# Fitting a minibinder to a tail fiber protein

A histidine sits in a loop of this tail fiber protein from an unclassified Caudoviricetes phage, just past a strand carrying two phenylalanines. A 92-residue minibinder was modelled against this site and mutated. Nothing was measured in a lab: all structures and effects were computed.

Target: MSKTDFLYFCPFAIGFFHPIANKDAINDSMKKIDSGVASKYIGLNPEGFSLGADDNGLPTWVKIKLSKDEIFNSEMNALNATYDKAMTDLSVEYNIALARDRSTETEKVKAISDKITALDGKYEADQTVISNKYFGE

Starting binder: SDEEDIKEFKEFVEEHLENLKEQLEEYEKKGGIDKKQFEEIMEDVEDYFEEILNSFDPDDFGDDKFFPFPGNINPEDVKDPEDFLDALQKAI

Folding the sequences together gives this model.
Amino acid sequence: MSKTDFLYFCPFAIGFFHPIANKDAINDSMKKIDSGVASKYIGLNPEGFSLGADDNGLPTWVKIKLSKDEIFNSEMNALNATYDKAMTDLSVEYNIALARDRSTETEKVKAISDKITALDGKYEADQTVISNKYFGE
Amino acid sequence: SDEEDIKEFKEFVEEHLENLKEQLEEYEKKGGIDKKQFEEIMEDVEDYFEEILNSFDPDDFGDDKFFPFPGNINPEDVKDPEDFLDALQKAI
């Protein structure tokens, strides 16, 4: 076990300073934190949280708030993943049907083509919904 | 003495390296990363801390307000080894 008894927490820099390694950086705004307590905040954050400071300047977990752009991008990425998988599946189905029927004019090939058209239409509509949700009037 | 102070700091770094390893093991057990991601991340953690411990120079500290080993690590960065390595370097 290490002999380090405490670290200094800076509520403005949101970080810990070691009394030996960072001796010259320590200032009066920092809080002495027992090393066992500080160790809970050094390393991997809990999912969805970042390190912050409470009203007393002590370390605490703060829920990450995503910006409007970040939420938009997250939703678009999910939509794109769904579309890419569905389109890939339909493209495979189409190519198999086309290879077997050797014609684009058969009922099976046309039905798959109609599903592709519908998927594209749904994708464009879903993109518009997301865009209007975050950047629309 | 300076030698004792350096030893105390290195022991602290080693203790927190072990704590980070335990956190990553628990995260893998909960399904946050798969076995392959875990093995890659663990190798990077060990290499990174070994480099810090072998190259520590007390004169390099002073203006840096952050502790020199990983803290405030977002679990999403752990899922991509390239992002995790960037997060480790940024913590210094």
């Amino acid at each position: 076990m290490s002999k380090t008894d405490f670290l200094y927490f800076c509520p403005f820099a949101i970080g810990f300073f070691h009394p030996i390694a960072n001796k010259d950086a320590i200032n009066d705004s920092m809080k002495k934190i027992d090393s066992g307590v500080a160790s809970k905040y050094i390393g991997l954050n809990p999912e969805g949280f970042s390190l912050g400071a409470d009203d007393n300047g002590l370390p605490t977990w703060v829920k990450i708030k995503l910006s409007k752009d970040e939420i938009f991008n997250s939703e678009m990425n999910a939509l794109n993943a769904t579309y890419d998988k569905a389109m890939t599946d339909l493209s495979v189905e189409y190519n198999i049907a086309l290879a077997r029927d050797r014609s684009t004019e058969t009922e099976k090939v046309k039905a798959i083509s109609d599903k592709i058209t519908a998927l594209d239409g749904k994708y464009e509509a879903d993109q518009t919904v997301i865009s209007n949700k975050y950047f629309g009037e | 003495s300076d030698e004792e102070d350096i030893k105390e700091f290195k022991e602290f770094v080693e203790e927190h390296l072990e704590n980070l390893k335990e956190q990553l093991e628990e995260y893998e057990k909960k399904g946050g990363i798969d076995k392959k991601q875990f093995e890659e991340i663990m190798e990077d953690v060990e290499d990174y801390f070994e480099e810090i411990l072998n190259s520590f120079d007390p004169d390099d500290f002073g203006d840096d307000k952050f502790f020199p080993f990983p803290g405030n690590i977002n679990p999403e960065d752990v899922k991509d080894p390239e992002d995790f390595l960037d997060a480790l370097q940024k913590a210094i």

The binder's first helix lay across the target's N-terminus and H18–A21, while a long binder loop ran past target F16 toward I42–N45. Mutations always refer to the binder. Each design was compared with the template, the best design up to that point.

## Design 1

Adding G71→E/N72→D/I73→V/V78→L was predicted to make binding much weaker. No reliable pose emerged. In the template, loop residues N72 and I73 hydrogen-bonded to target G43 and N45. Aspartate lacks asparagine's side-chain donor, which may have mattered, but the mutations were not separated.

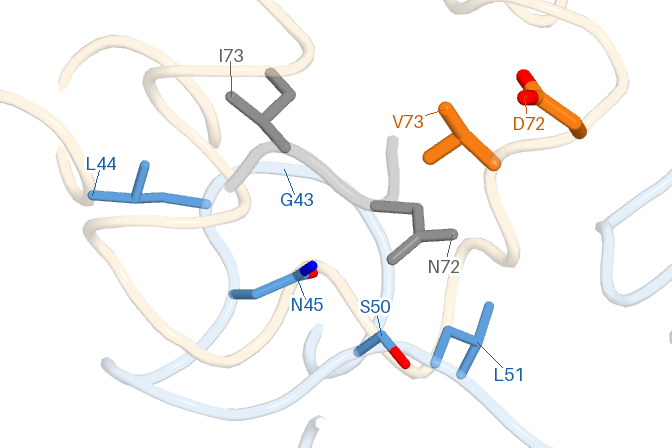
I73→V and N72→D overlaid on the earlier pose near target G43, L44, N45 and L51, with old side chains gray, new ones orange and target residues blue. Throughout, dashed lines are the polar contacts of just the one model drawn; some don't hold up in repeat predictions, and the text doesn't count them.

## Design 2

With F9→N/P75→Y, predicted affinity fell far below the template's, and the binder could not be placed confidently. Helical F9 had packed against target H18 and A21, and P75 against L44, N45 and E47. A small, polar asparagine probably replaces a phenyl ring poorly, though the tyrosine could share the blame.

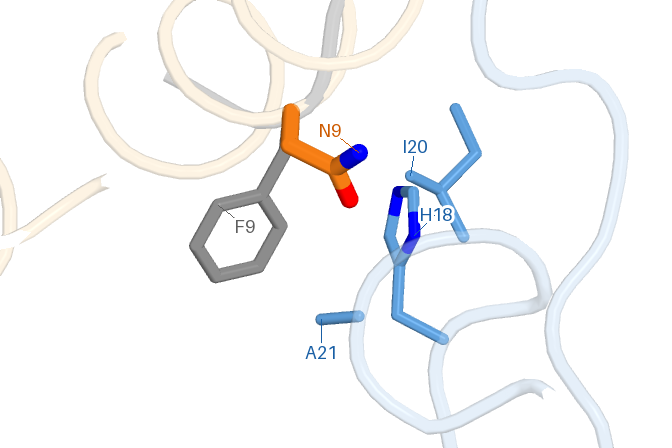
F9→N overlaid on the earlier pose beside target H18, I20 and A21.

## Design 3

The modelled F12→L/E15→I/L24→V/F61→W complex bound far less tightly than the template. Its pose was uncertain. F12 had rested on target S2, T4, L7 and H18, and loop residue F61 on A21. Isoleucine could not reproduce E15's side-chain hydrogen bonds to target S2, one of several possible costs.

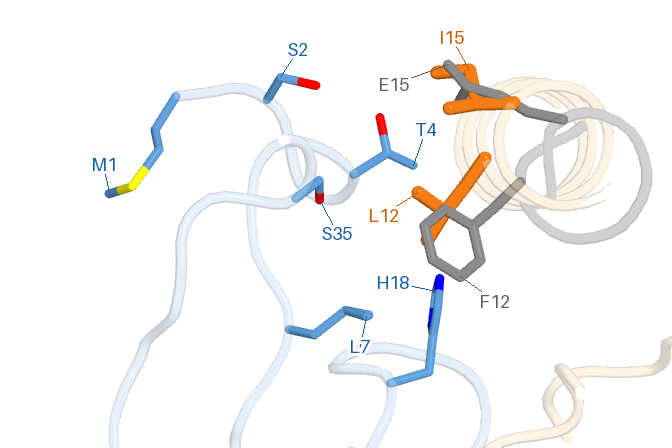
F12→L and E15→I near target S2, T4, L7 and H18.

## Design 4

In silico, the affinity of E15→H/H16→N/K65→R/F67→K declined. H15 packed on target M1 instead of hydrogen-bonding to S2, N16 only grazed target S39 and I42, and R65 found no steady partner. K67 gave up F67's packing on target F16 and H18 and its backbone bond to F16. New backbone bonds to target A21 and N22 apparently did not compensate.

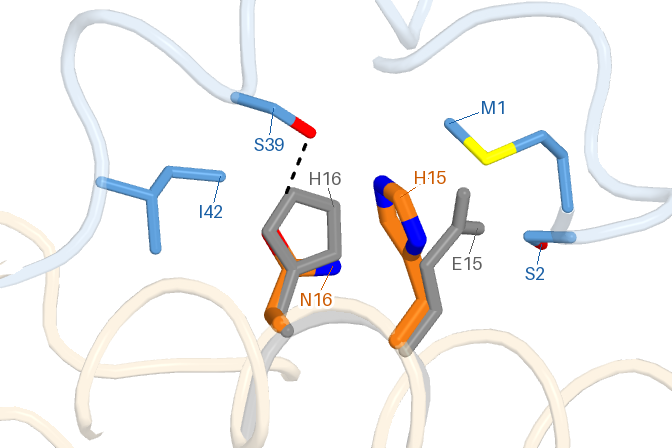
E15→H and H16→N near target M1, S2, S39 and I42.

## Design 5

D63→G was expected to improve binding, and it became the template. Loop residue D63 had no steady contact, and the glycine merely brushed the target. Its neighbors gained more: G62 formed backbone hydrogen bonds with target A21 and D24, and D64 packed on D24, although N72 lost its bond to target L51. Glycine's flexibility, or removing a negative charge near D24, probably let the loop settle closer.

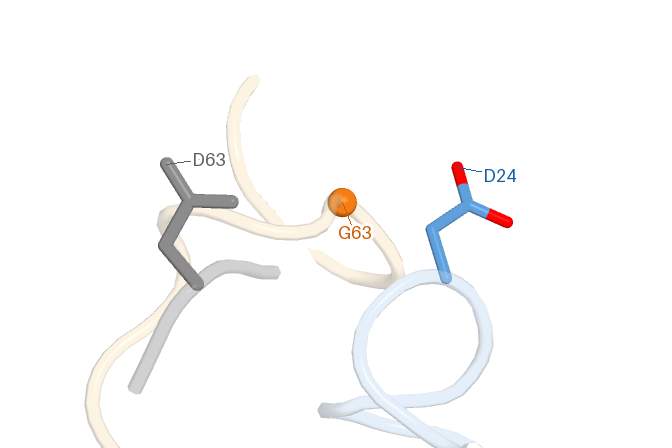
D63→G beside target D24, with the old binder overlaid on the new pose.

## Design 6

Adding L20→Y/F66→N was predicted to weaken binding greatly, leaving no dependable pose. Helical L20 had packed on target G43, while loop residue F66 covered A21 and bonded to N22 through its backbone. Tyrosine may have crowded the first spot, or asparagine left the second bare.

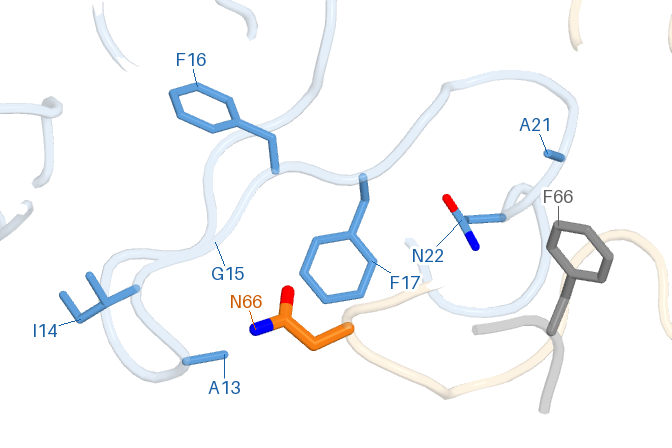
F66→N overlaid on the earlier pose near target F16, F17, A21 and N22.

## Design 7

For L20→F/G62→Q/P68→K/I73→R, computed affinity dropped steeply, and the pose was unresolved. P68 had packed on target F17, and I73 on G43 and L44, nonpolar contacts that charged side chains would likely serve badly. Glutamine may also have disturbed the backbone bonds between G62 and target A21 and D24.

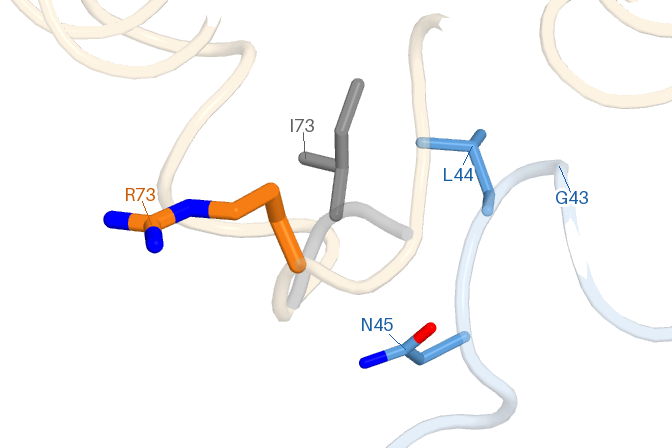
I73→R beside target G43, L44 and N45.

## Design 8

The E8→L/N72→T complex was predicted to bind much less tightly. In the first helix, L8 touched target S2 where E8 had touched K3, perhaps forfeiting a charge attraction. T72 kept N72's packing on target N45 and L51 and added target W61. Elsewhere, L20 left target G43 and F67 lost its backbone bond to N22. These modest shifts did not fully explain the drop.

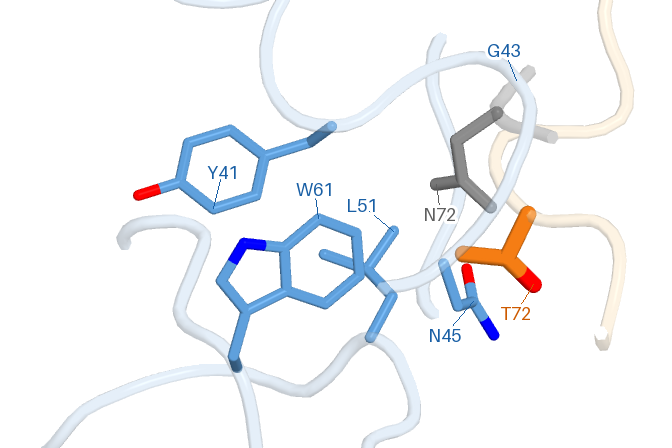
N72→T among target G43, N45, L51 and W61.

## Design 9

In silico, F12→R/F69→L fell far behind the template in affinity, with no trustworthy pose. F12 had packed on target T4, L7 and H18, and loop residue F69 on I42. Putting a charge against L7 was a plausible cost, but neither mutation was tested alone.

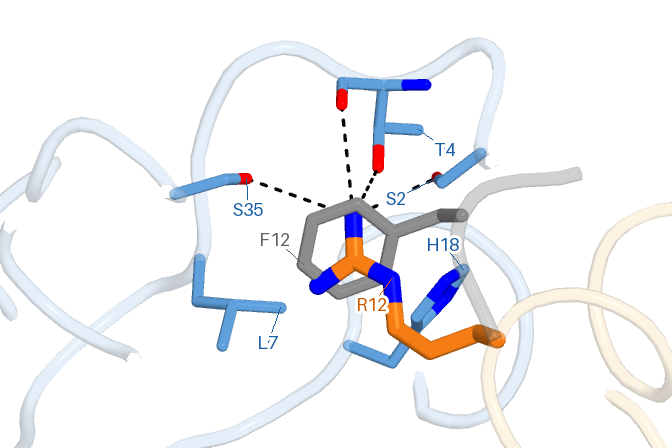
F12→R near target T4, L7 and H18.

## Design 10

F67→P was expected to leave binding about as it was, and the template stayed. Since design 5, F67's only steady contact had been a backbone hydrogen bond to target N22, which proline preserved. F69 gained a backbone bond with target F16. The ring at position 67 thus seemed dispensable in this loop arrangement.

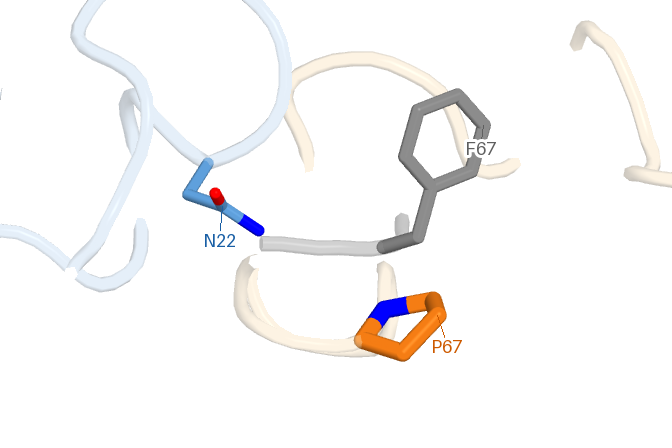
F67→P beside target N22.

## Design 11

Adding D34→S/F67→P/F69→V/G71→S was predicted to make binding tighter, and all four were carried forward. F69 had packed only on target I42, whereas V69 also reached F16, F17 and H18 and bonded to F16's backbone. A compact, β-branched side chain may let the loop lie closer to that strand.

S71 traded a backbone bond with target G43 for packing on I42, and binder L20 and L24 settled on target L44. Position 34 remained out of contact. F67→P had been neutral alone, but the gain could not be assigned to any one mutation.

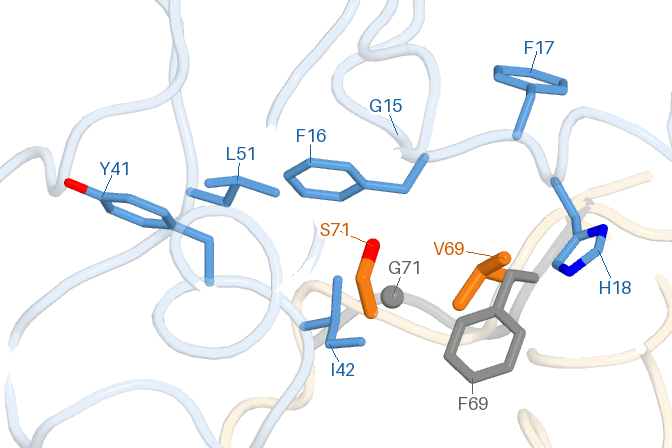
F69→V and G71→S near target F16, F17, H18 and I42.

## Design 12

With E8→L/D64→N, predicted affinity was lowered. L8 kept packing on target K3 and I20 and added S2, but carried no charge to complement K3. N64 barely reached target A25, where D64 had packed on both D24 and A25. E11 also slipped off target S2, and V69 off H18.

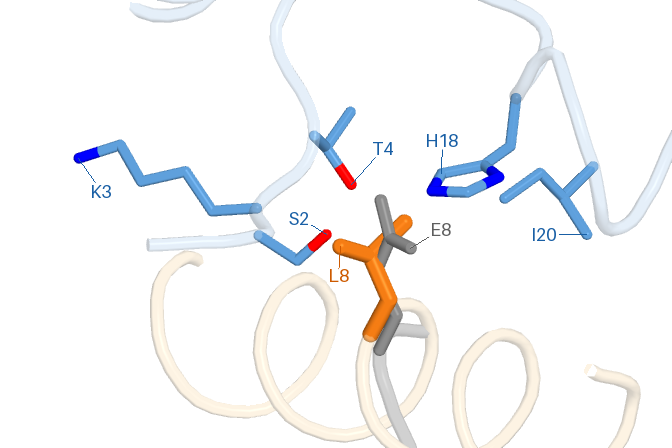
E8→L near target S2, K3 and I20.

## Design 13

The modelled F61→W/V69→I complex bound far less tightly. W61 kept target I20 but lost A21, and I69 kept target F16 and I42 but lost F17 and H18. D64 also came away from target D24 and A25. Both side chains grew yet touched less, suggesting that extra bulk displaced the loop.

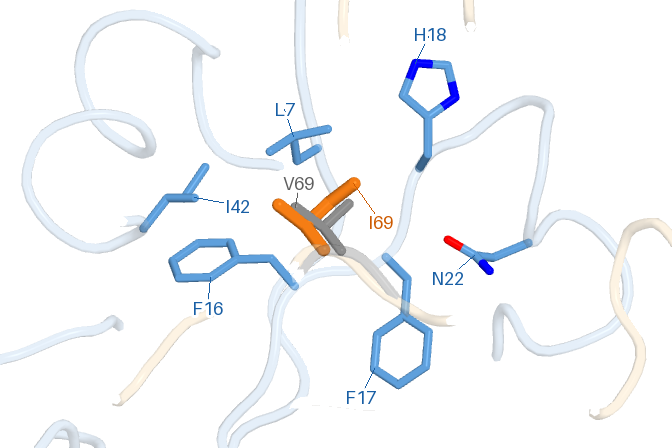
V69→I near target F16, F17, H18 and I42.

## Design 14

In silico, affinity declined with F61→M/P70→I/I73→L/P75→Y. I70 and L73 gained backbone bonds with target G43, and Y75 spread over L44–E47. However, M61 exchanged target A21 for K23, G62 lost its bond to A21, and Y27 lost its bond to target E47. Those losses may have outweighed the new contacts.

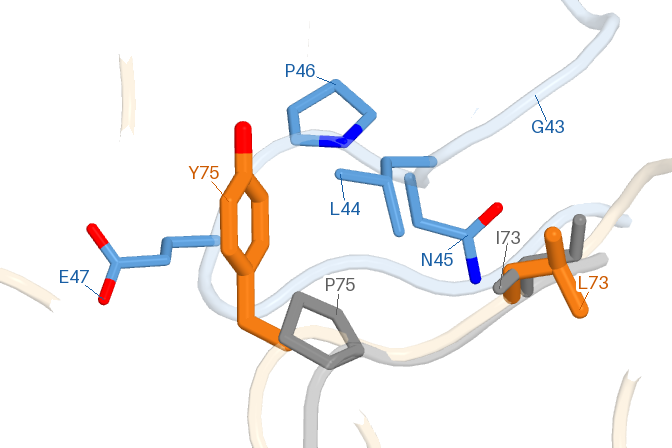
I73→L and P75→Y along target G43–E47.

## Design 15

L24→I/D64→R/I73→N/P75→I was expected to weaken binding severely. No convincing pose was found. L24 and I73 had both packed on target L44, which a polar asparagine would probably cover poorly. Arginine also reversed the charge of D64, which had rested on target D24 and A25.

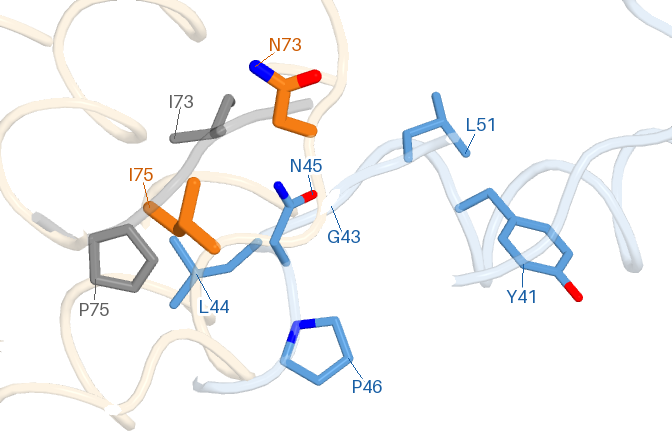
I73→N and P75→I overlaid on the earlier pose near target G43–P46.

## Design 16

Adding E11→K/Y27→G/F61→K/N74→S was predicted to make binding much weaker, and the binder's placement was unclear. Glycine removed the side chain with which Y27 bonded to target E47 and may have loosened the first helix. Lysine put a charge where F61 had packed on nonpolar target I20 and A21.

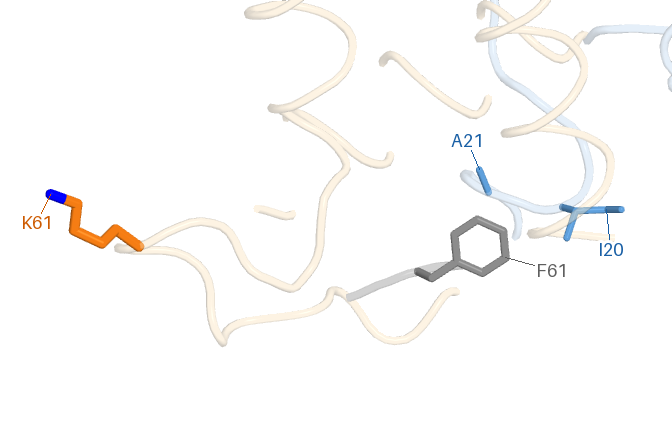
F61→K overlaid on the earlier pose beside target I20 and A21.

## Design 17

With H16→Q/P70→V, predicted affinity rose, and both mutations were kept. Q16 still packed on target I42 but lost H16's bond to its backbone, which binder Q23 now bonded to instead. P70 had only grazed I42, whereas V70 formed a backbone bond with target G43, as did N72.

Replacing proline frees a backbone NH and relaxes the loop, which may explain the new bond. Isoleucine made the same bond in design 14, however, so it did not guarantee a gain.

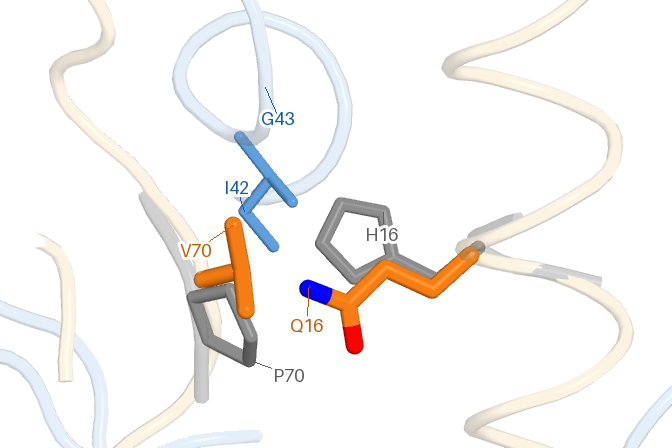
H16→Q and P70→V beside target I42 and G43.

## The best design

Design 17 was the best overall, carrying H16→Q/D34→S/D63→G/F67→P/F69→V/P70→V/G71→S. Its modelled interface was confident, and its predicted binding was far better than the starting binder's.

Final binder: SDEEDIKEFKEFVEEQLENLKEQLEEYEKKGGISKKQFEEIMEDVEDYFEEILNSFDPDDFGGDKFPPVVSNINPEDVKDPEDFLDALQKAI

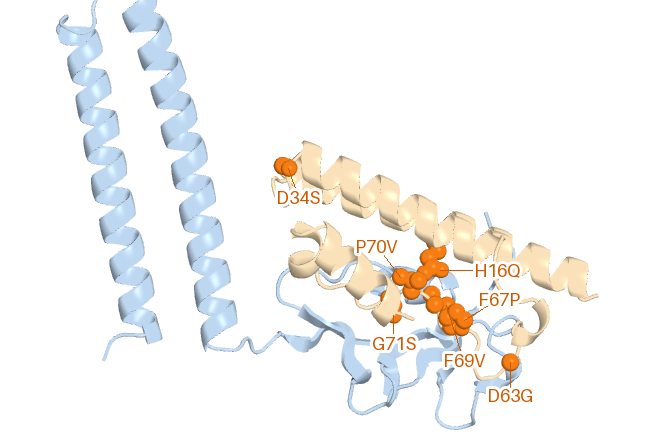
The final complex, with the target pale blue, the binder pale orange and side chains that differ from the start as orange spheres.

## What this target wants

The predictions favored nonpolar cover on two patches. Binder F9, F12, F61 and F66 covered the region around target L7, H18, I20 and A21, while binder L20, L24 and I73 gathered around target L44. Polar side chains completed the interface: binder E8 and E15 bonded to target T4 and S2, Q23 to the I42 and L44 backbone, Y27 to E47, and N72 to N45 and L51.

They also favored a binder loop that lay close enough to pair backbones. G62 bonded to target A21 and D24, V69 to F16, and V70, N72 and I73 to G43. The best loop had glycine at 63, compact valine at 69 and no proline at 70. Only the glycine's benefit was shown in isolation.

Designs predicted to bind less well often put polar or charged side chains at binder positions 9, 12, 61, 66 or 73, larger rings at 20 or 61, or leucine at 8. These mutations always came with others, so they are changes to be wary of rather than individually established penalties.